Scientist: The target is bacterial ribosome hibernation promoting factor, or possibly one domain of it: MNIEITARHFDLTPELKEHVEKEVAGLTRYFENIIYSEVILDVEKYRQTAEVKARVYKEVITGKADSDDMYASIEMAIDKVKSQLKKYKEKLKERRPEEITETVERATKPETDVDAVDM

The starting design is a 64-residue minibinder: SPPTPEERRHLRRIMKSLYGLTPAEADVLIEAGFVGVEPDGTMRLPQGNKDEMLALIAEWRARQ

The two are predicted to dock like this:
Amino acid sequence: MNIEITARHFDLTPELKEHVEKEVAGLTRYFENIIYSEVILDVEKYRQTAEVKARVYKEVITGKADSDDMYASIEMAIDKVKSQLKKYKEKLKERRPEEITETVERATKPETDVDAVDM
Amino acid sequence: SPPTPEERRHLRRIMKSLYGLTPAEADVLIEAGFVGVEPDGTMRLPQGNKDEMLALIAEWRARQ
Repeated sequence: MNIEITARHFDLTPELKEHVEKEVAGLTRYFENIIYSEVILDVEKYRQTAEVKARVYKEVITGKADSDDMYASIEMAIDKVKSQLKKYKEKLKERRPEEITETVERATKPETDVDAVDM
Repeated sequence: SPPTPEERRHLRRIMKSLYGLTPAEADVLIEAGFVGVEPDGTMRLPQGNKDEMLALIAEWRARQ
């Protein structure tokens, strides 16, 4: 997965870059088929903002948060994307019952097992 | 003009968050002109001069 990180209004450090890369890479535990991710980190006035975009099939999942701590803003934005990826995974199951041929069968799969998504 | 006490507190918080700097280290950057607050309230943060900023902090640390 390709990850692009842009810092606006401040210089990005290797430490912060590595942290963002780790957090974004962890999103594949919730949905393995993320095409690319884009992260925008910004500081305006007194607010430290993180916006995380994850491109999946036919959608861009976006989470945005701001606070007085950049690491906290990143964590909150990532949590929002995680929640939306779970919802997106569930929508894919509803849209493809004929390809799987399980009309009423709901397999008991752990939510962290993204390998179970049949695309 | 120098930042107000409240503006200095915000600058210290940002320098800690983005760069892991102590309040004393943030104050060094404020006094050296690397960071500040413009008259319209806009924050001036390091952009394109991070290595110069870190070098200043390293020199200051060596003298403590």

How does it sit?

Colleague: Every structure, gain and loss here is a computational estimate, not a measurement. On the binder's first helix, H10 rests against target Y46, R13 against D68, and L18 against F10 and M70. Binder S17 hydrogen-bonds to target Q48, D69 and the M70 backbone, while Y19 bonds to the target's D11 backbone and touches T13.

Further along the binder, M43 lies against target K45 and Y46, L45 against F10 and V43, and Q47 against H9. The backbones of binder P46, G48, N49 and K50 all hydrogen-bond to target D11.

Scientist: Each step mutates the best design so far, the parent. What do L45→Y and K50→E do?

Colleague: They are predicted to be very damaging, and no reliable pose remains. Tyrosine may be too large for leucine's place against target F10 and V43, and glutamate puts a negative charge beside target D11. Either could be responsible.

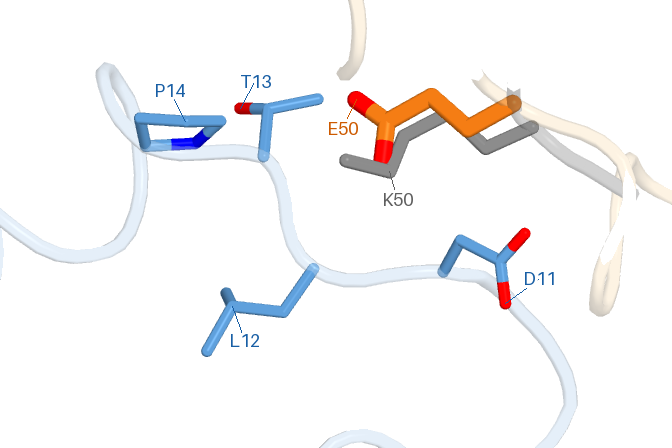
K50→E near target D11, L12, T13 and P14, with the old side chain gray, the new one orange and target residues blue. In every panel, a dashed line is a polar contact in that particular model; the description keeps to bonds found in a majority of the models.

Scientist: And L18→S with G48→K?

Colleague: A large predicted loss, with no convincing placement. Serine probably cannot replace leucine's hydrophobic contact with target F10 and M70, and lysine may distort the loop where glycine bonded to target D11.

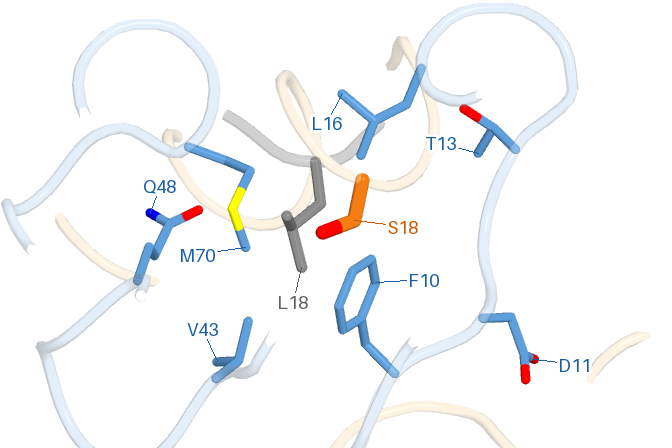
L18→S among target F10, L16, V43 and M70.

Scientist: What about Q47→E alone?

Colleague: It comes out behind in the prediction. Glutamine lay against target H9, whereas the variant's pose is uncertain. Glutamate is nearly the same shape, so its charge, close to target D11, is the likely problem.

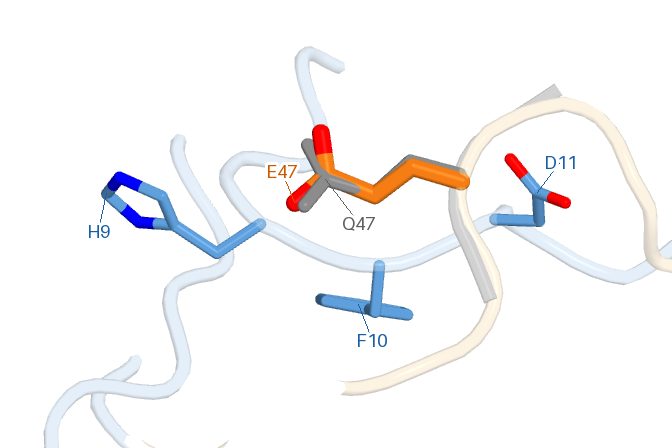
Q47→E beside target H9, F10 and D11.

Scientist: Next door, P46→T?

Colleague: That is predicted to weaken binding. Proline made a backbone-to-backbone hydrogen bond with target D11. Threonine could in principle do likewise, yet no dependable pose emerges, suggesting that proline's rigid ring helps shape the loop.

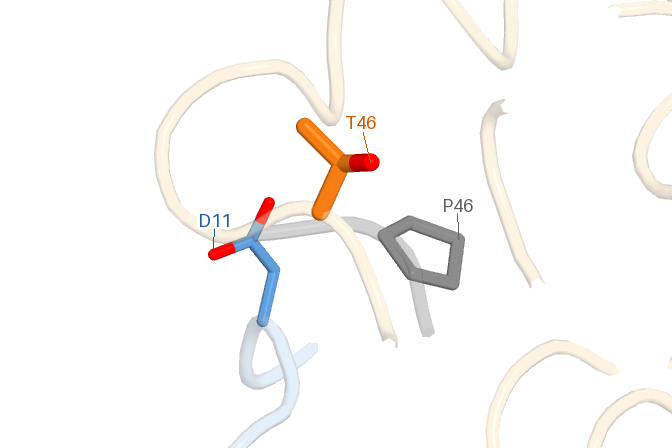
P46→T next to target D11.

Scientist: How do L18→K and Y19→D fare?

Colleague: The design is far less likely to bind, by the model, and cannot be placed with confidence. Lysine would bring charge to the nonpolar target F10 and M70, and aspartate is probably too short for tyrosine's contacts with target D11 and T13.

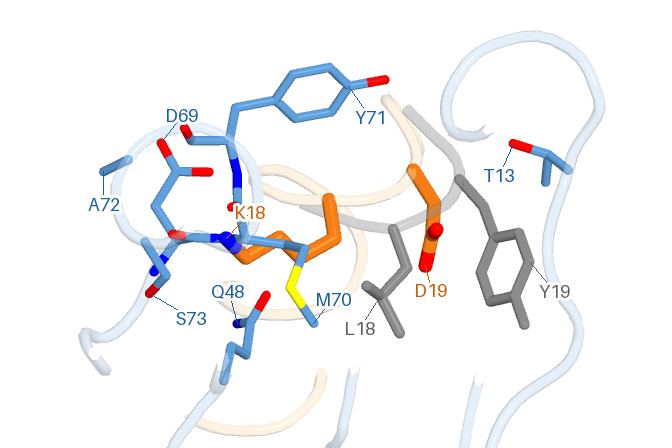
L18→K and Y19→D laid onto the parent's pose, near target T13, Q48 and M70.

Scientist: Suppose L18→K comes with M43→F instead?

Colleague: Again a large predicted loss, without a trustworthy pose. Besides the charge at binder position 18, a rigid ring replaces the flexible methionine that fitted against target K45 and Y46. Their effects cannot be separated.

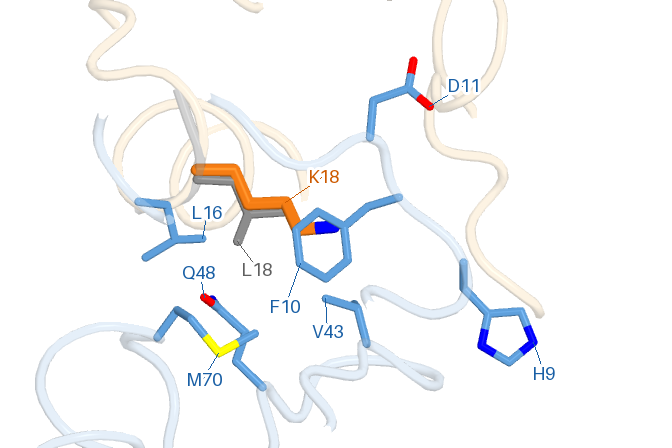
L18→K laid onto the parent's pose, among target F10, L16, V43 and M70.

Scientist: And I14→H with L45→Y?

Colleague: The pair is predicted to be very damaging, leaving the pose unresolved. Binder I14 only grazed target V43, K45 and Q48, but a polar ring may fit poorly there. Both steps containing L45→Y fare badly, which casts suspicion on that tyrosine without isolating it.

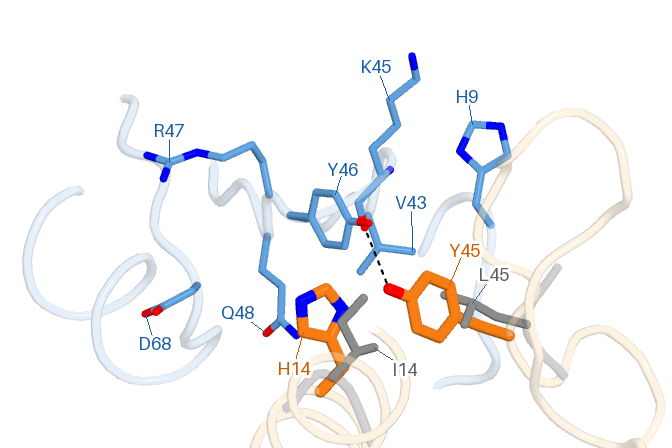
I14→H and L45→Y near target H9, V43, K45 and Q48.

Scientist: The parent is still the starting design. What of R12→Y with Q47→N?

Colleague: That is predicted to be advantageous, and it becomes the parent. Binder position 12 has no lasting target contact before or after. Position 47 trades its contact with target H9 for a backbone hydrogen bond to D11, and binder K50 now touches target T13. The shorter amide may help the loop settle, though a contribution from Y12 cannot be excluded.

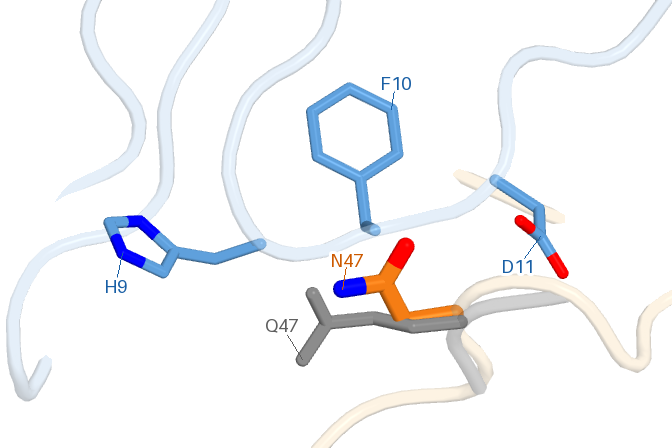
Q47→N beside target H9, F10 and D11.

Scientist: On that parent, S17→R and N49→Y?

Colleague: They come out far behind in the prediction, with no credible pose. Arginine probably overfills the spot where little serine bonded to target Q48, D69 and M70. Tyrosine might also disturb the backbone bond from binder position 49 to target D11.

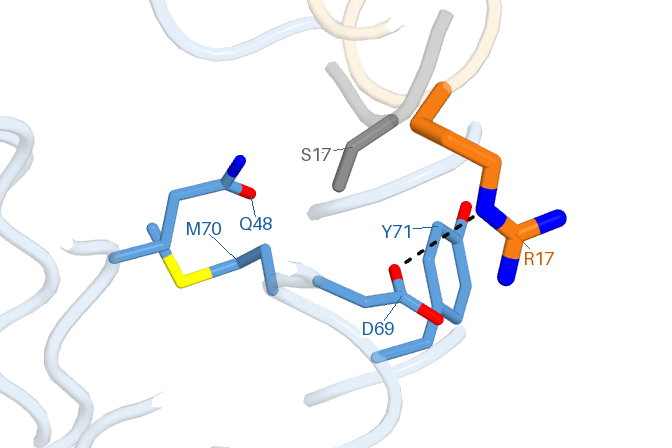
S17→R near target Q48, D69, M70 and Y71.

Scientist: What does N47→E do?

Colleague: It gives a predicted loss. The backbone bond to target D11 goes, and glutamate leans on target H9. Glutamate has now trailed both glutamine and asparagine here, consistent with repulsion from D11.

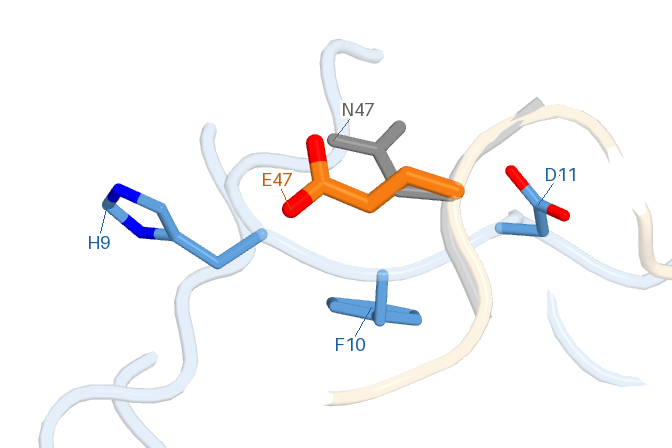
N47→E beside target H9, F10 and D11.

Scientist: And L54→F, in the third helix?

Colleague: It comes out ahead in the prediction and is carried forward. Leucine made no consistent contact, but the larger ring reaches target T13, while binder K50 loses its contact there. Phenylalanine may cover threonine's methyl group better than lysine did.

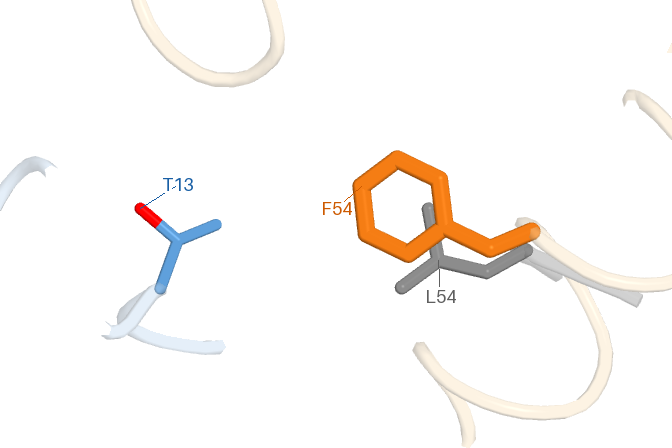
L54→F next to target T13.

Scientist: How about G41→W with P46→N?

Colleague: They are predicted to weaken binding greatly, and the pose becomes unreliable. Glycine only brushed target K45, so tryptophan adds considerable bulk near the target. Losing proline may again loosen the loop at target D11.

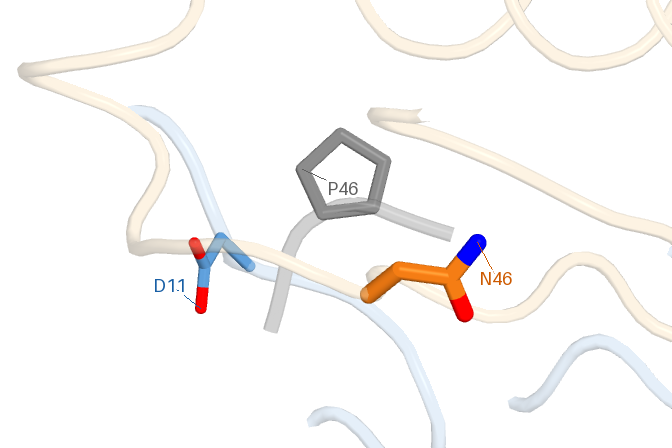
P46→N laid onto the parent's pose, next to target D11.

Scientist: H10→F and G48→A?

Colleague: A large predicted loss, with no clear docking. Phenylalanine keeps a ring for target Y46 but lacks histidine's polarity. Alanine may resist a backbone shape that glycine adopts easily beside target D11. Neither mutation appears alone, so the cause stays open.

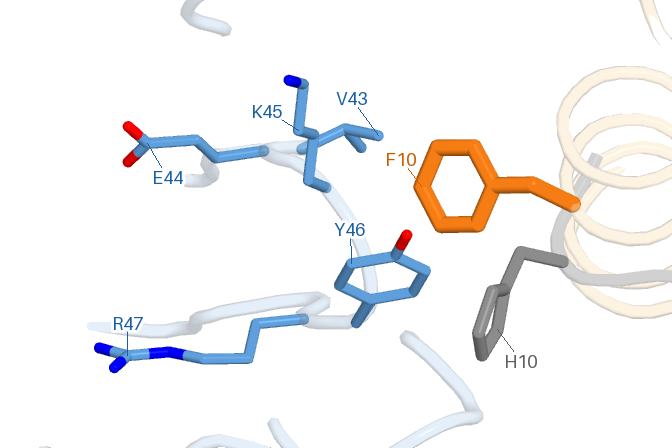
H10→F near target E44, K45, Y46 and R47.

Scientist: What happens with S17→K and P46→M?

Colleague: Binding is much less likely, by the model, which finds no firm pose. Lysine is probably too long for serine's bonds to target Q48, D69 and M70, even with an acid nearby. Methionine also lacks proline's constraint beside target D11.

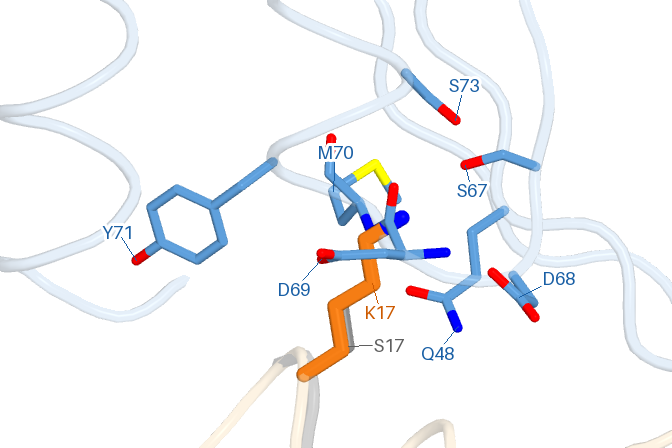
S17→K laid onto the parent's pose, near target Q48, D68, D69 and M70.

Scientist: And T42→E with K50→S?

Colleague: They are predicted to strengthen binding, and both join the parent. Threonine had no stable contact, whereas glutamate lies along target K45 and bonds to its backbone, perhaps helped by their opposite charges. Serine gives up lysine's contact with target L12, but keeps the backbone bond to D11 and adds one through its hydroxyl. Either or both could supply the gain.

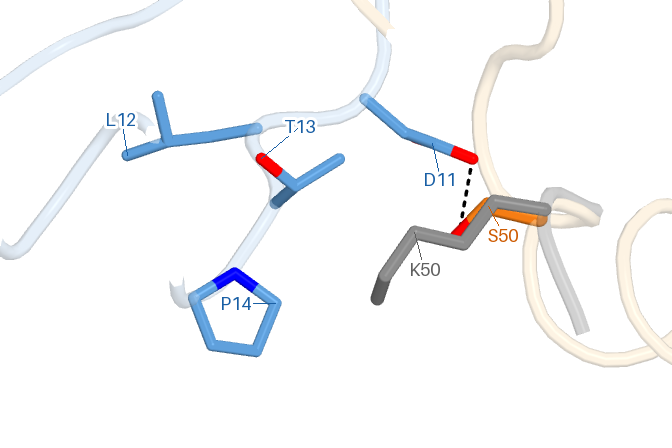
K50→S near target D11, L12, T13 and P14.

Scientist: What about I14→N with N47→E?

Colleague: That comes out far behind in the prediction. Isoleucine rested on target Q48; asparagine bonds to it and to the target's K45 backbone. Binder N47 only skims target H9 and D11 in this parent, and glutamate settles against H9. Binder R13 also gains a salt bridge to target D68, and L18 a contact with V43. These added contacts don't explain the loss, though glutamate at 47 was unfavorable before.

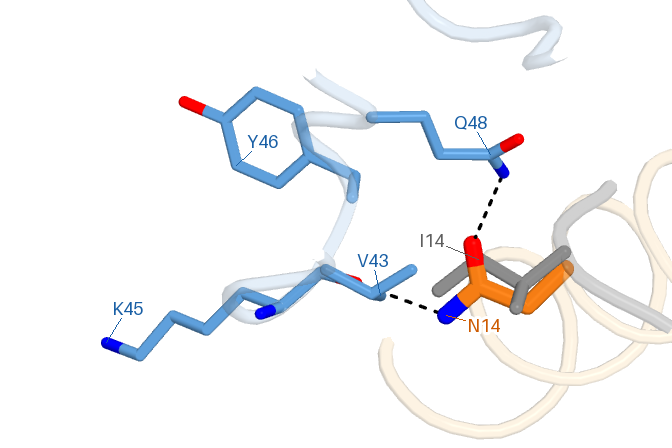
I14→N among target V43, K45, Y46 and Q48.

Scientist: And I14→N with M43→L?

Colleague: The pair is predicted to be very damaging. Asparagine keeps the contact with target Q48 and adds a hydrogen bond, and binder R13 again bridges to target D68. Leucine retains methionine's contact with target K45 but loses Y46. That may matter, and both I14→N steps suggest that taking an amide out of water here costs more than its bonds repay.

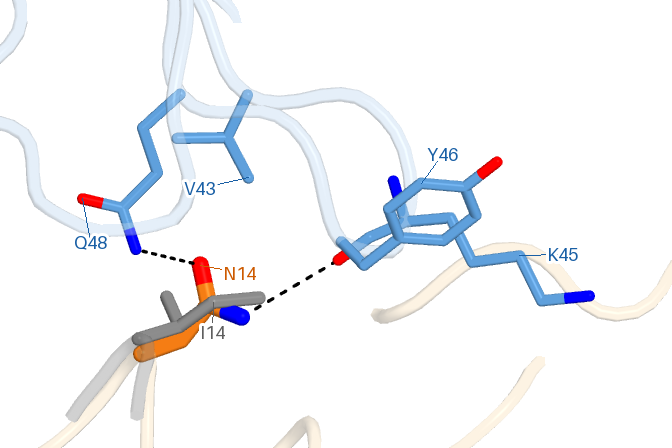
I14→N near target V43, K45, Y46 and Q48.

Scientist: Which design is best overall?

Colleague: The one carrying R12→Y, T42→E, Q47→N, K50→S and L54→F: SPPTPEERRHLYRIMKSLYGLTPAEADVLIEAGFVGVEPDGEMRLPNGNSDEMFALIAEWRARQ

It comes out far ahead of the start in the prediction, with a confidently modelled interface. However, N47 and F54 are not among its steady contacts, despite their roles when introduced.

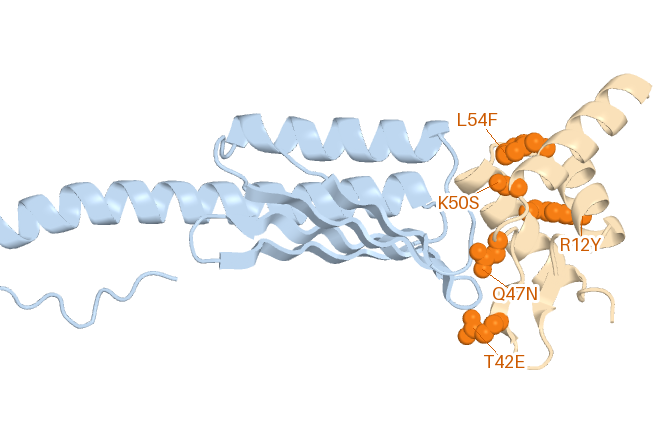
The whole final complex, with the target pale blue, the binder pale orange and side chains that differ from the start as orange spheres.

Scientist: So what does this target want from a binder?

Colleague: The predictions favor leucines at binder positions 18 and 45 against target F10 and its hydrophobic neighbors, and a small hydrogen-bonding serine at 17 for target Q48, D69 and M70. Around target D11, they favor Y19 and a loop offering its backbone, with P46, G48, N49 and a neutral amide at 47, followed by serine's hydroxyl at 50. Binder H10, I14, E42 and M43 cover target K45, Y46 and Q48, and R13 meets D68.

They disfavor glutamate at 47 and threonine in place of P46, each seen alone. Less certainly, since the evidence comes from pairs, they disfavor polar residues at 14 and 18, long ones at 17, tyrosine at 45, and replacing G48.